Tuning a nanobody against a YbaY family lipoprotein

The target is a YbaY family lipoprotein from Bradyrhizobium, possibly one domain of it: MEITGTLRVTDRGEVGALRGIVRLEDVTLADARSRVIATGPIVLQQGEDEGRFSISIPDDIERRAQYILSARLEGEHLQTGRACVFGTVVAYPWQPHDPPQDHLIVARRWTRQSN

The starting binder is a 119-residue nanobody: QVQLVESGGGLVQAGGSLRLSCAASGYTSSIRSMGWYRQAPGKERELVAGINLDDGLLYYADSVKGRFTISRDNAKNTVYLQMNSLKPEDTAVYYCAAQKRFSPPSAYWGQGTQVTVSS

Folding the sequences together gives this model.
């Protein structure tokens, strides 16, 4: 079983290539850490604001659990070499019984503490 | 269980400032982020600002960048939202949330605090 889609970054600025992963996470248990079920790689070359992802998941996945898609990518600022992080900031729910569809997930730039 | 209590809302004129506080108790290691959401009448709840507890990185919605600042006092288990240069469009109920990955199904929510900005 495959989950496919497009990851879009916003507020990219002068950042080089971005590399990271898209995750399917089980978030059912409120008092436990989420569990990563599967991942897929994602690479956006310099100048690309979108990239394709695919996540392979087991066909026997627990169908009553609660799942989300999430992503984290890293790159370097072209002028300074400093690390830059992009990640999803909105929940992207996924259910095993949903019709097959092409997903769109958006990663936003996270920043260092301003002070 | 995690319990969140917001305070600091109120009525303020446009251009004014407010500081929201969210005191957490029963906090667990399962929480990966905390943040402030807002919901205006007839609109969906939206993430305004967030803090990643693993690495201290911050997020701001485009509509509040440069005006709002999120911060955390680890010693007091309290998260703050400093809101400057307030606009009527900022009028909403503001909710503190503690969550695994900004995921509503696993989030703990406060009761909300009303912020009203008059022109």
């Amino acid at each position: 079983m495959e989950i496919t889609g497009t990851l879009r970054v916003t507020d990219r600025g002068e950042v080089g290539a971005l590399r990271g992963i898209v995750r399917l996470e089980d978030v059912t248990l409120a008092d436990a850490r989420s569990r990563v079920i599967a991942t897929g790689p994602i690479v956006l070359q310099q100048g690309e604001d979108e990239g394709r992802f695919s996540i392979s998941i087991p066909d026997d996945i627990e169908r009553r659990a609660q799942y989300i898609l999430s992503a984290r990518l890293e790159g370097e600022h072209l002028q300074t070499g400093r690390a830059c992080v992009f990640g999803t900031v909105v929940a992207y729910p996924w259910q095993p019984h949903d019709p097959p569809q092409d997903h769109l997930i958006v990663a936003r730039r996270w920043t260092r503490q301003s002070n | 269980q995690v319990q969140l209590v917001e305070s600091g809302g109120g009525l303020v004129q446009a251009g004014g400032s407010l500081r929201l506080s969210c005191a957490a108790s029963g906090y667990t290691s399962s929480i990966r982020s905390m943040g402030w959401y807002r919901q205006a009448p007839g609109k969906e709840r939206e993430l305004v600002a967030g803090i990643n507890l693993d690495d201290g990185l911050l997020y701001y919605a485009d509509s509040v960048k440069g005006r709002f600042t999120i911060s955390r006092d680890n010693a007091k288990n309290t998260v703050y939202l400093q809101m400057n240069s307030l606009k009527p469009e900022d009028t909403a109920v503001y909710y503190c949330a503690a969550q695994k990955r900004f995921s509503p199904p696993s989030a703990y929510w406060g009761q909300g605090t009303q912020v009203t900005v008059s022109s």

The site combines strand residues such as R23, E25, I68 and R72 with the target's loops at V27 to S34, T88 to A91 and W110 to Q113. Numbering runs sequentially along each chain, with no antibody scheme. All structures and binding effects here are computed, not measured. Each design changes the binder and is compared with the current lead, initially the starting nanobody.

The first design is S103N+Y108F, both in CDR3. S103 grazes the target's I68 and A91, while Y108 rests on target A30 and hydrogen bonds to its backbone. Predicted binding is weaker, and no reliable pose emerges. Phenylalanine lacks tyrosine's hydroxyl, a possible cost, but either change could be responsible.

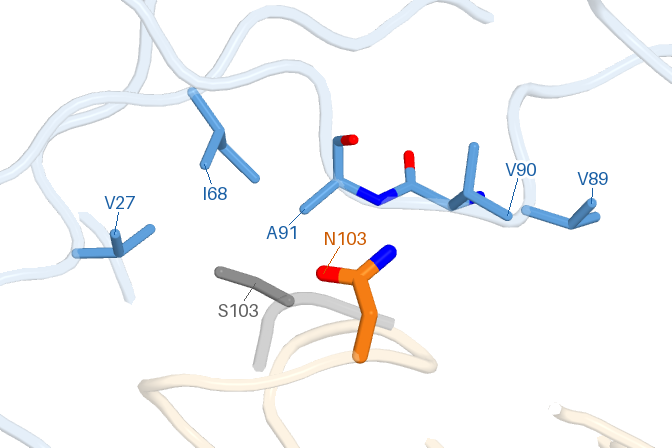
S103N near target I68, V89 and A91, with the old side chain gray, the new one orange and target residues blue. Each close-up shows one of several predicted models, with close polar atoms joined by dashes; a bond that most other predictions lack is treated as absent in the text.

L58H alters a CDR2 leucine that pairs backbones with target T111 and leans on Q113. The change weakens predicted binding and leaves the pose uncertain. Histidine can make the same backbone bond, so its rigid ring may be the difficulty.

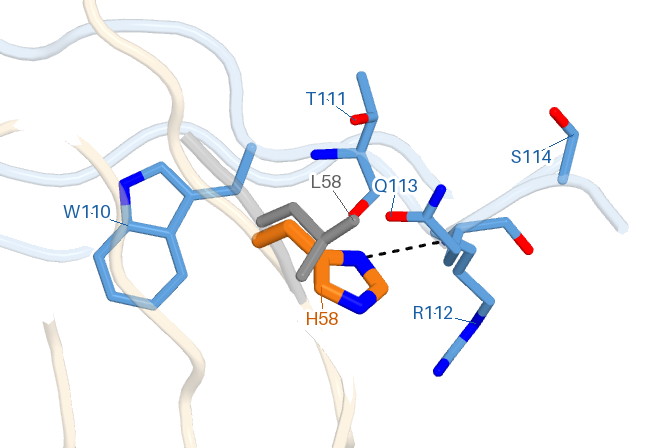
L58H beside target T111, R112 and Q113.

D55N changes the CDR2 aspartate that forms a salt bridge with target R72. Predicted binding is weaker, with no dependable pose. Asparagine is nearly the same size but neutral, which suggests that the negative charge matters.

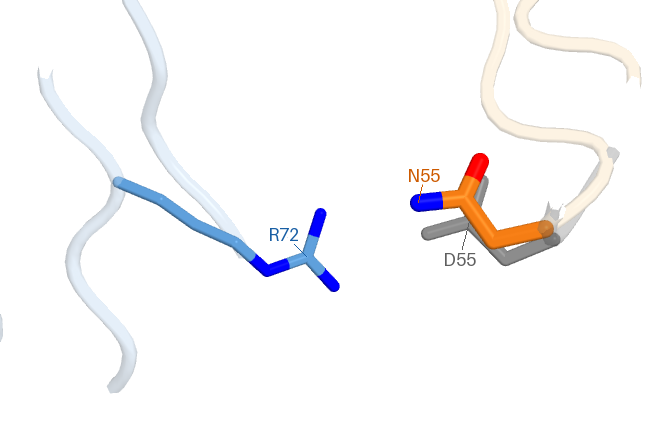
D55N and target R72, with the variant laid onto the earlier pose.

Nearby in CDR2, L57S replaces a leucine nestled against the target's V85, W110 and R112. This design is predicted to bind more weakly and cannot be placed with confidence. Serine is probably too small and polar to cover that patch.

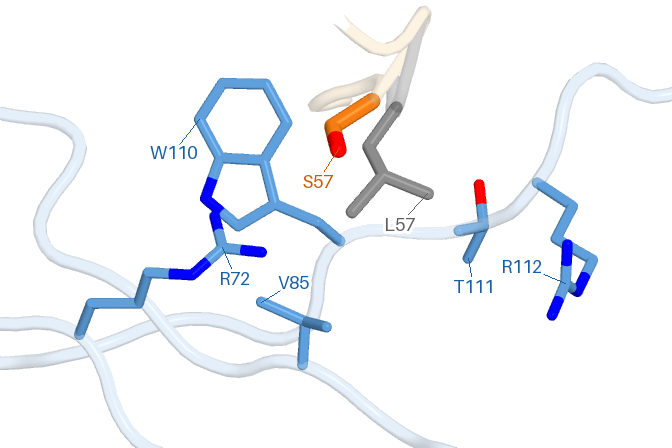
L57S near target V85, W110 and R112, with the variant laid onto the earlier pose.

D55Y+L57M changes both the partner of target R72 and the leucine against V85, W110 and R112. Weaker predicted binding follows, again without a trustworthy pose. Methionine stays hydrophobic, but tyrosine gives up the charge, which could be enough to explain the result.

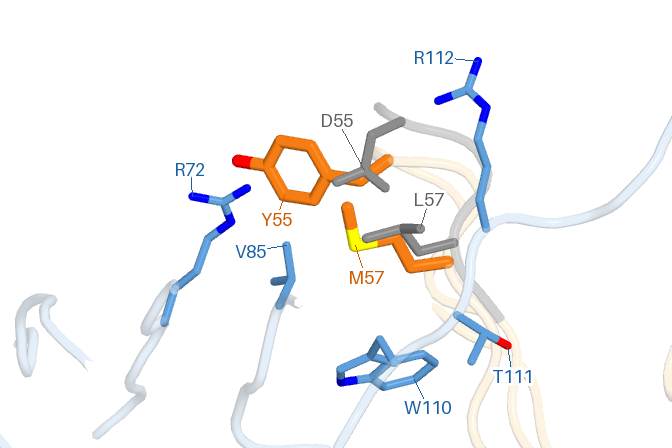
D55Y+L57M among target R72, V85, W110 and R112.

In CDR3, R101I replaces an arginine that forms a salt bridge with target E25 but also lies near the positive R23. Predicted binding is stronger, and this design becomes the current lead. I101 settles against the target's I68 and A91, while the binder's S29 and S30 pick up contacts with target R33. Shedding the charge and adding nonpolar contact apparently outweigh the lost salt bridge, although binder R32 now approaches target R23.

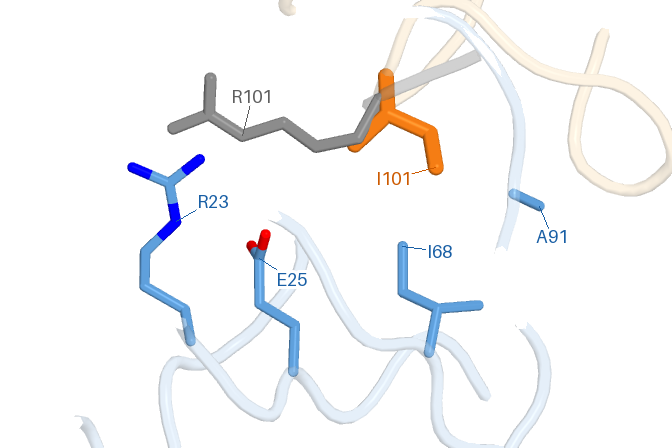
R101I with target R23, E25, I68 and A91.

L58Y+Y59L swaps two CDR2 neighbors. L58 lies along target T111 and Q113, and Y59 lies against V89, R108 and W110. Predicted binding is much weaker, with no convincing pose. A ring at 58 may fit poorly, and leucine may not replace the broad face of Y59, but the two effects cannot be separated.

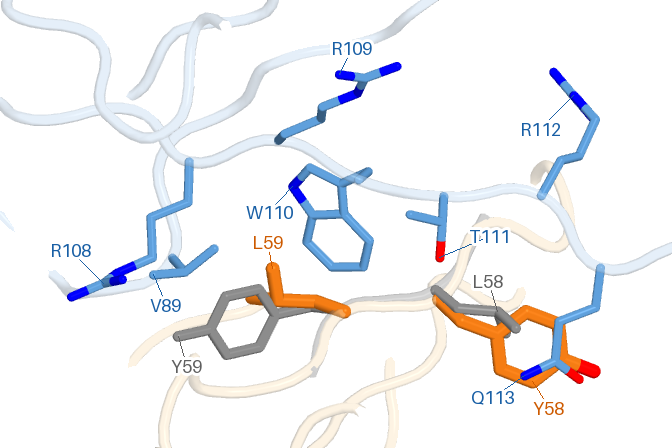
L58Y+Y59L near target V89, R108, W110, T111 and Q113.

L58Q revisits the leucine beside target T111 and Q113. Predicted binding is about the same, and the current lead stays. Q58 keeps both the backbone bond and the contact with Q113, with small shifts elsewhere. The position seems to accept a flexible, polar side chain more readily than a ring.

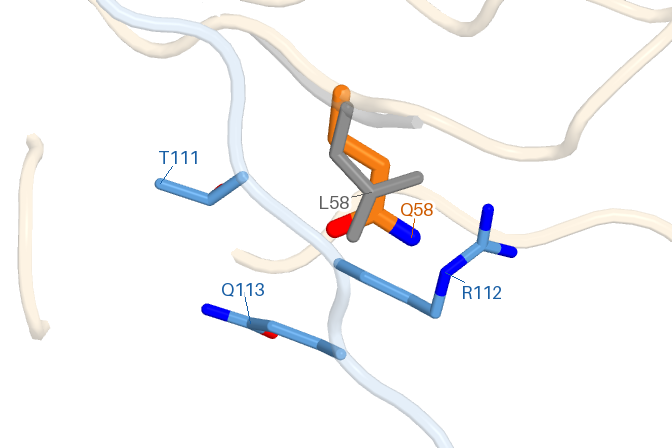
L58Q alongside target T111, R112 and Q113.

S29V+D55A changes a CDR1 serine with a backbone hydrogen bond to target R33, along with the aspartate paired with R72. The result is far weaker predicted binding and an unresolved pose. Alanine cannot form the salt bridge, and the branched valine might also disturb CDR1.

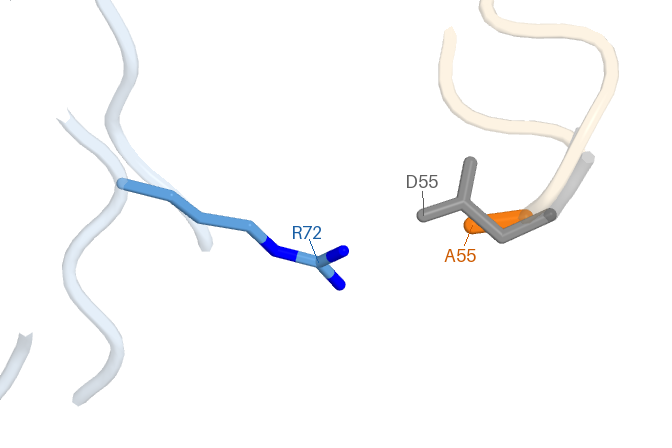
D55A opposite target R72.

In D54G+I101R, the first change affects a CDR2 salt bridge to target R33, and the second the isoleucine against I68 and A91. Predicted binding weakens, and no pose is reliable. Restoring arginine undoes the earlier change, so the separate cost of losing D54 is unknown.

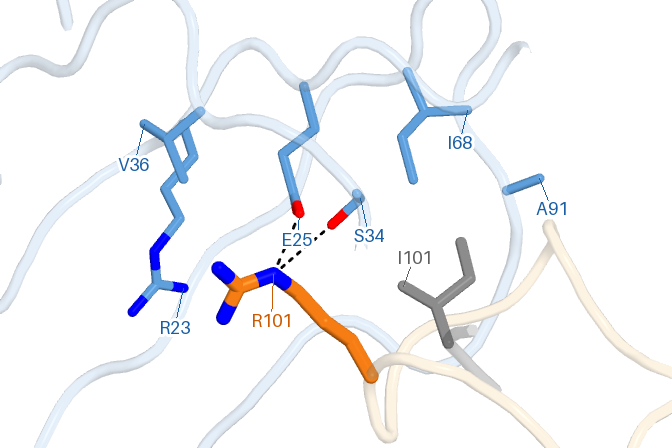
I101R near target R23, E25, I68 and A91.

G56D adds a charged side chain at a CDR2 glycine that only brushes target T111. Predicted binding is essentially unchanged, so the change is not kept. D56 makes the same glancing contact, while a few contacts shift in the other loops. The new charge probably gains little because it finds no partner.

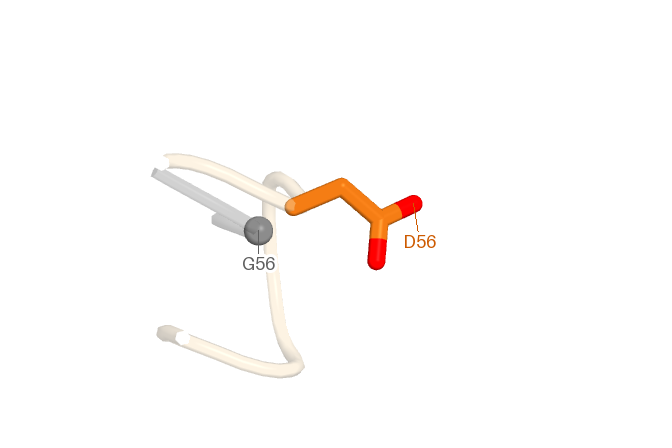
G56D, with no target residue close enough to be drawn.

D55S+Y59Q changes the partner of target R72 and the tyrosine against V89, R108 and W110. Here predicted binding is much weaker, and the pose is uncertain. Neutral polar side chains likely substitute poorly for a charge and an aromatic ring, though their shares of the loss are unclear.

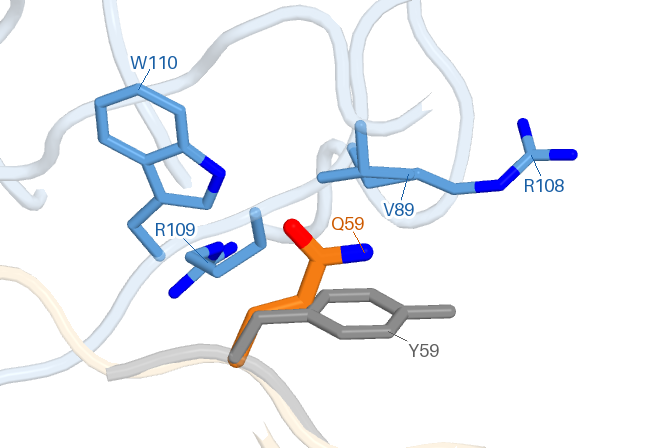
Y59Q near target V89, R108 and W110, with the variant laid onto the earlier pose.

I101L+Y108I alters two CDR3 residues. I101 touches target I68 and A91, and in the current lead Y108 hydrogen bonds to target D31 and the A30 backbone. The pair gives weaker predicted binding. L101 holds no lasting contact, I108 only skims A30, and CDR1 loses contacts with target R33. New contacts from the binder's K100 and F102 apparently do not compensate.

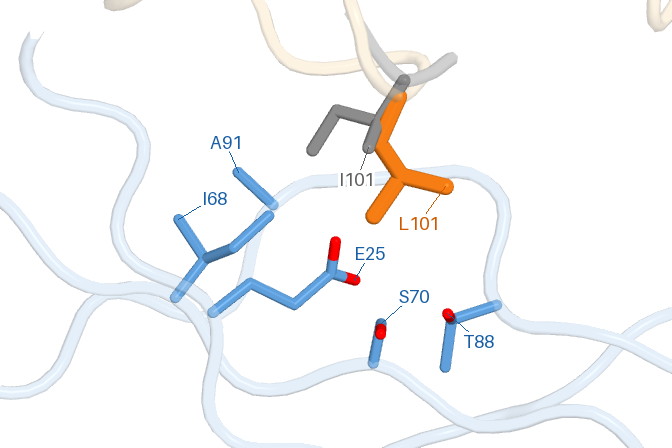
I101L near target E25, I68 and A91.

K100R+Y108L changes the same tyrosine beside target A30 and D31, plus a CDR3 lysine that touches A30 and hydrogen bonds to the backbones of V27, L29 and A32. Predicted binding is weaker. R100 bonds to the backbones of target L29, A30 and A32 and reaches R33 and S34, but L108 hardly meets A30. The missing tyrosine hydrogen bonds are a plausible cause.

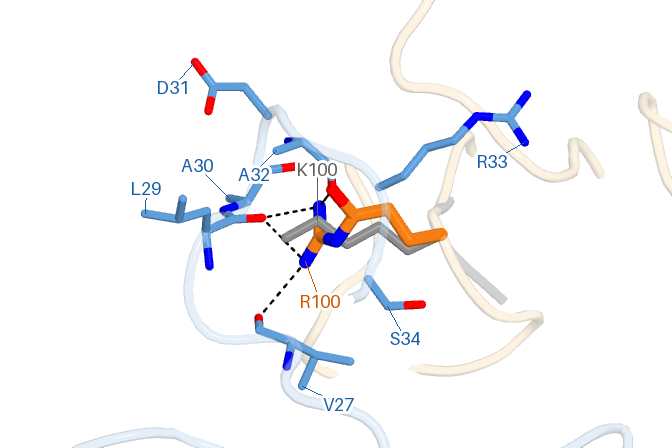
K100R in the target loop from V27 to S34.

F102S replaces a CDR3 phenylalanine that lies against the target's V89 and W110. Binding is predicted to be weaker, without a credible pose. Serine presumably cannot supply the ring's hydrophobic surface.

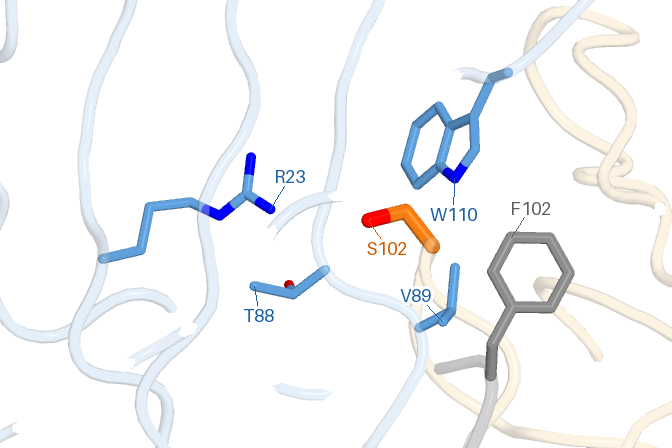
F102S near target V89 and W110, with the variant laid onto the earlier pose.

Y27M+F102Y changes that phenylalanine on target V89 and W110, together with a CDR1 tyrosine resting on target D31. Predicted binding comes out weaker. M27 has no consistent contact, and Y102 only grazes target A91. The added hydroxyl may displace the ring, although losing Y27 could matter as much.

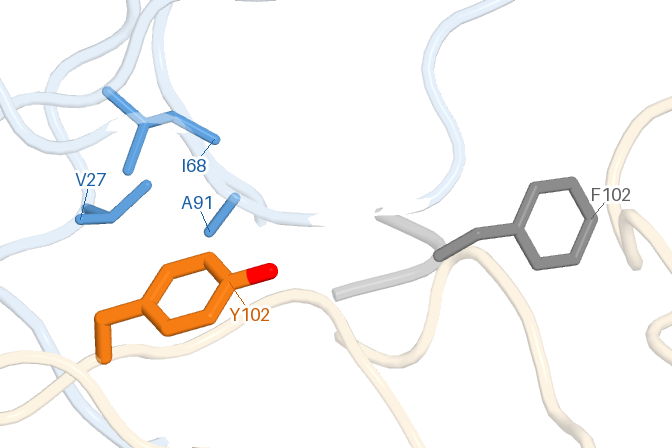
F102Y near target V27, I68 and A91, with the old binder laid onto the new pose.

K100R+I101S changes the lysine bonded to the backbones of target V27, L29 and A32, and the isoleucine against I68 and A91. Predicted binding is much stronger, making this the current lead. R100 lies along the target loop, hydrogen bonding to the backbones of V27, L29 and A30 and pairing its own backbone with that of S34. S101 makes only light contacts, while the binder's I31 and R32 gain hydrogen bonds to target R33 and S34, respectively. The small serine may give arginine room to settle, but neither change is tested alone.

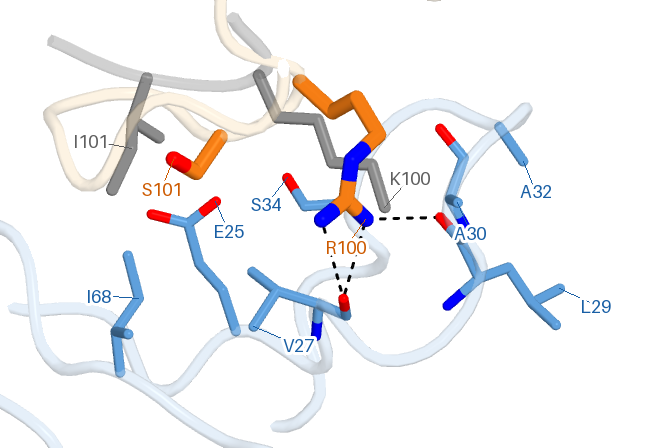
K100R+I101S with target E25, V27, L29, A30, A32, S34 and I68.

This design is the best overall. It differs from the start by K100R+R101S and has much stronger predicted binding, with moderate confidence in the modelled interface: QVQLVESGGGLVQAGGSLRLSCAASGYTSSIRSMGWYRQAPGKERELVAGINLDDGLLYYADSVKGRFTISRDNAKNTVYLQMNSLKPEDTAVYYCAAQRSFSPPSAYWGQGTQVTVSS

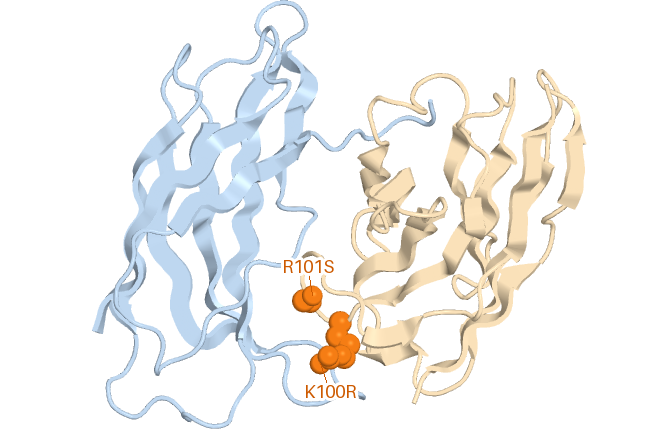
The final complex, with the target pale blue, the binder pale orange and side chains that differ from the start as orange spheres.

Against this target, the predictions favor a CDR2 with a negative charge at 55 for target R72 and leucine at 57 for the patch around V85 and W110. Tyrosine at 59 and aspartate at 54 also appear worth keeping, though both are changed only in pairs. Position 58 pairs backbones with target T111 and accepts leucine or glutamine, while aspartate at 56 adds no predicted benefit.

In CDR3, the predictions favor arginine at 100 together with serine at 101, gripping the target's V27 to S34 loop with help from CDR1. They also favor phenylalanine at 102, which ends up against target R23 and E25, and, on evidence from paired changes, a hydrogen-bonding tyrosine at 108. They argue against neutralizing 55, putting serine at 57 or 102, placing a ring at 58, or leaving arginine at 101 near target R23.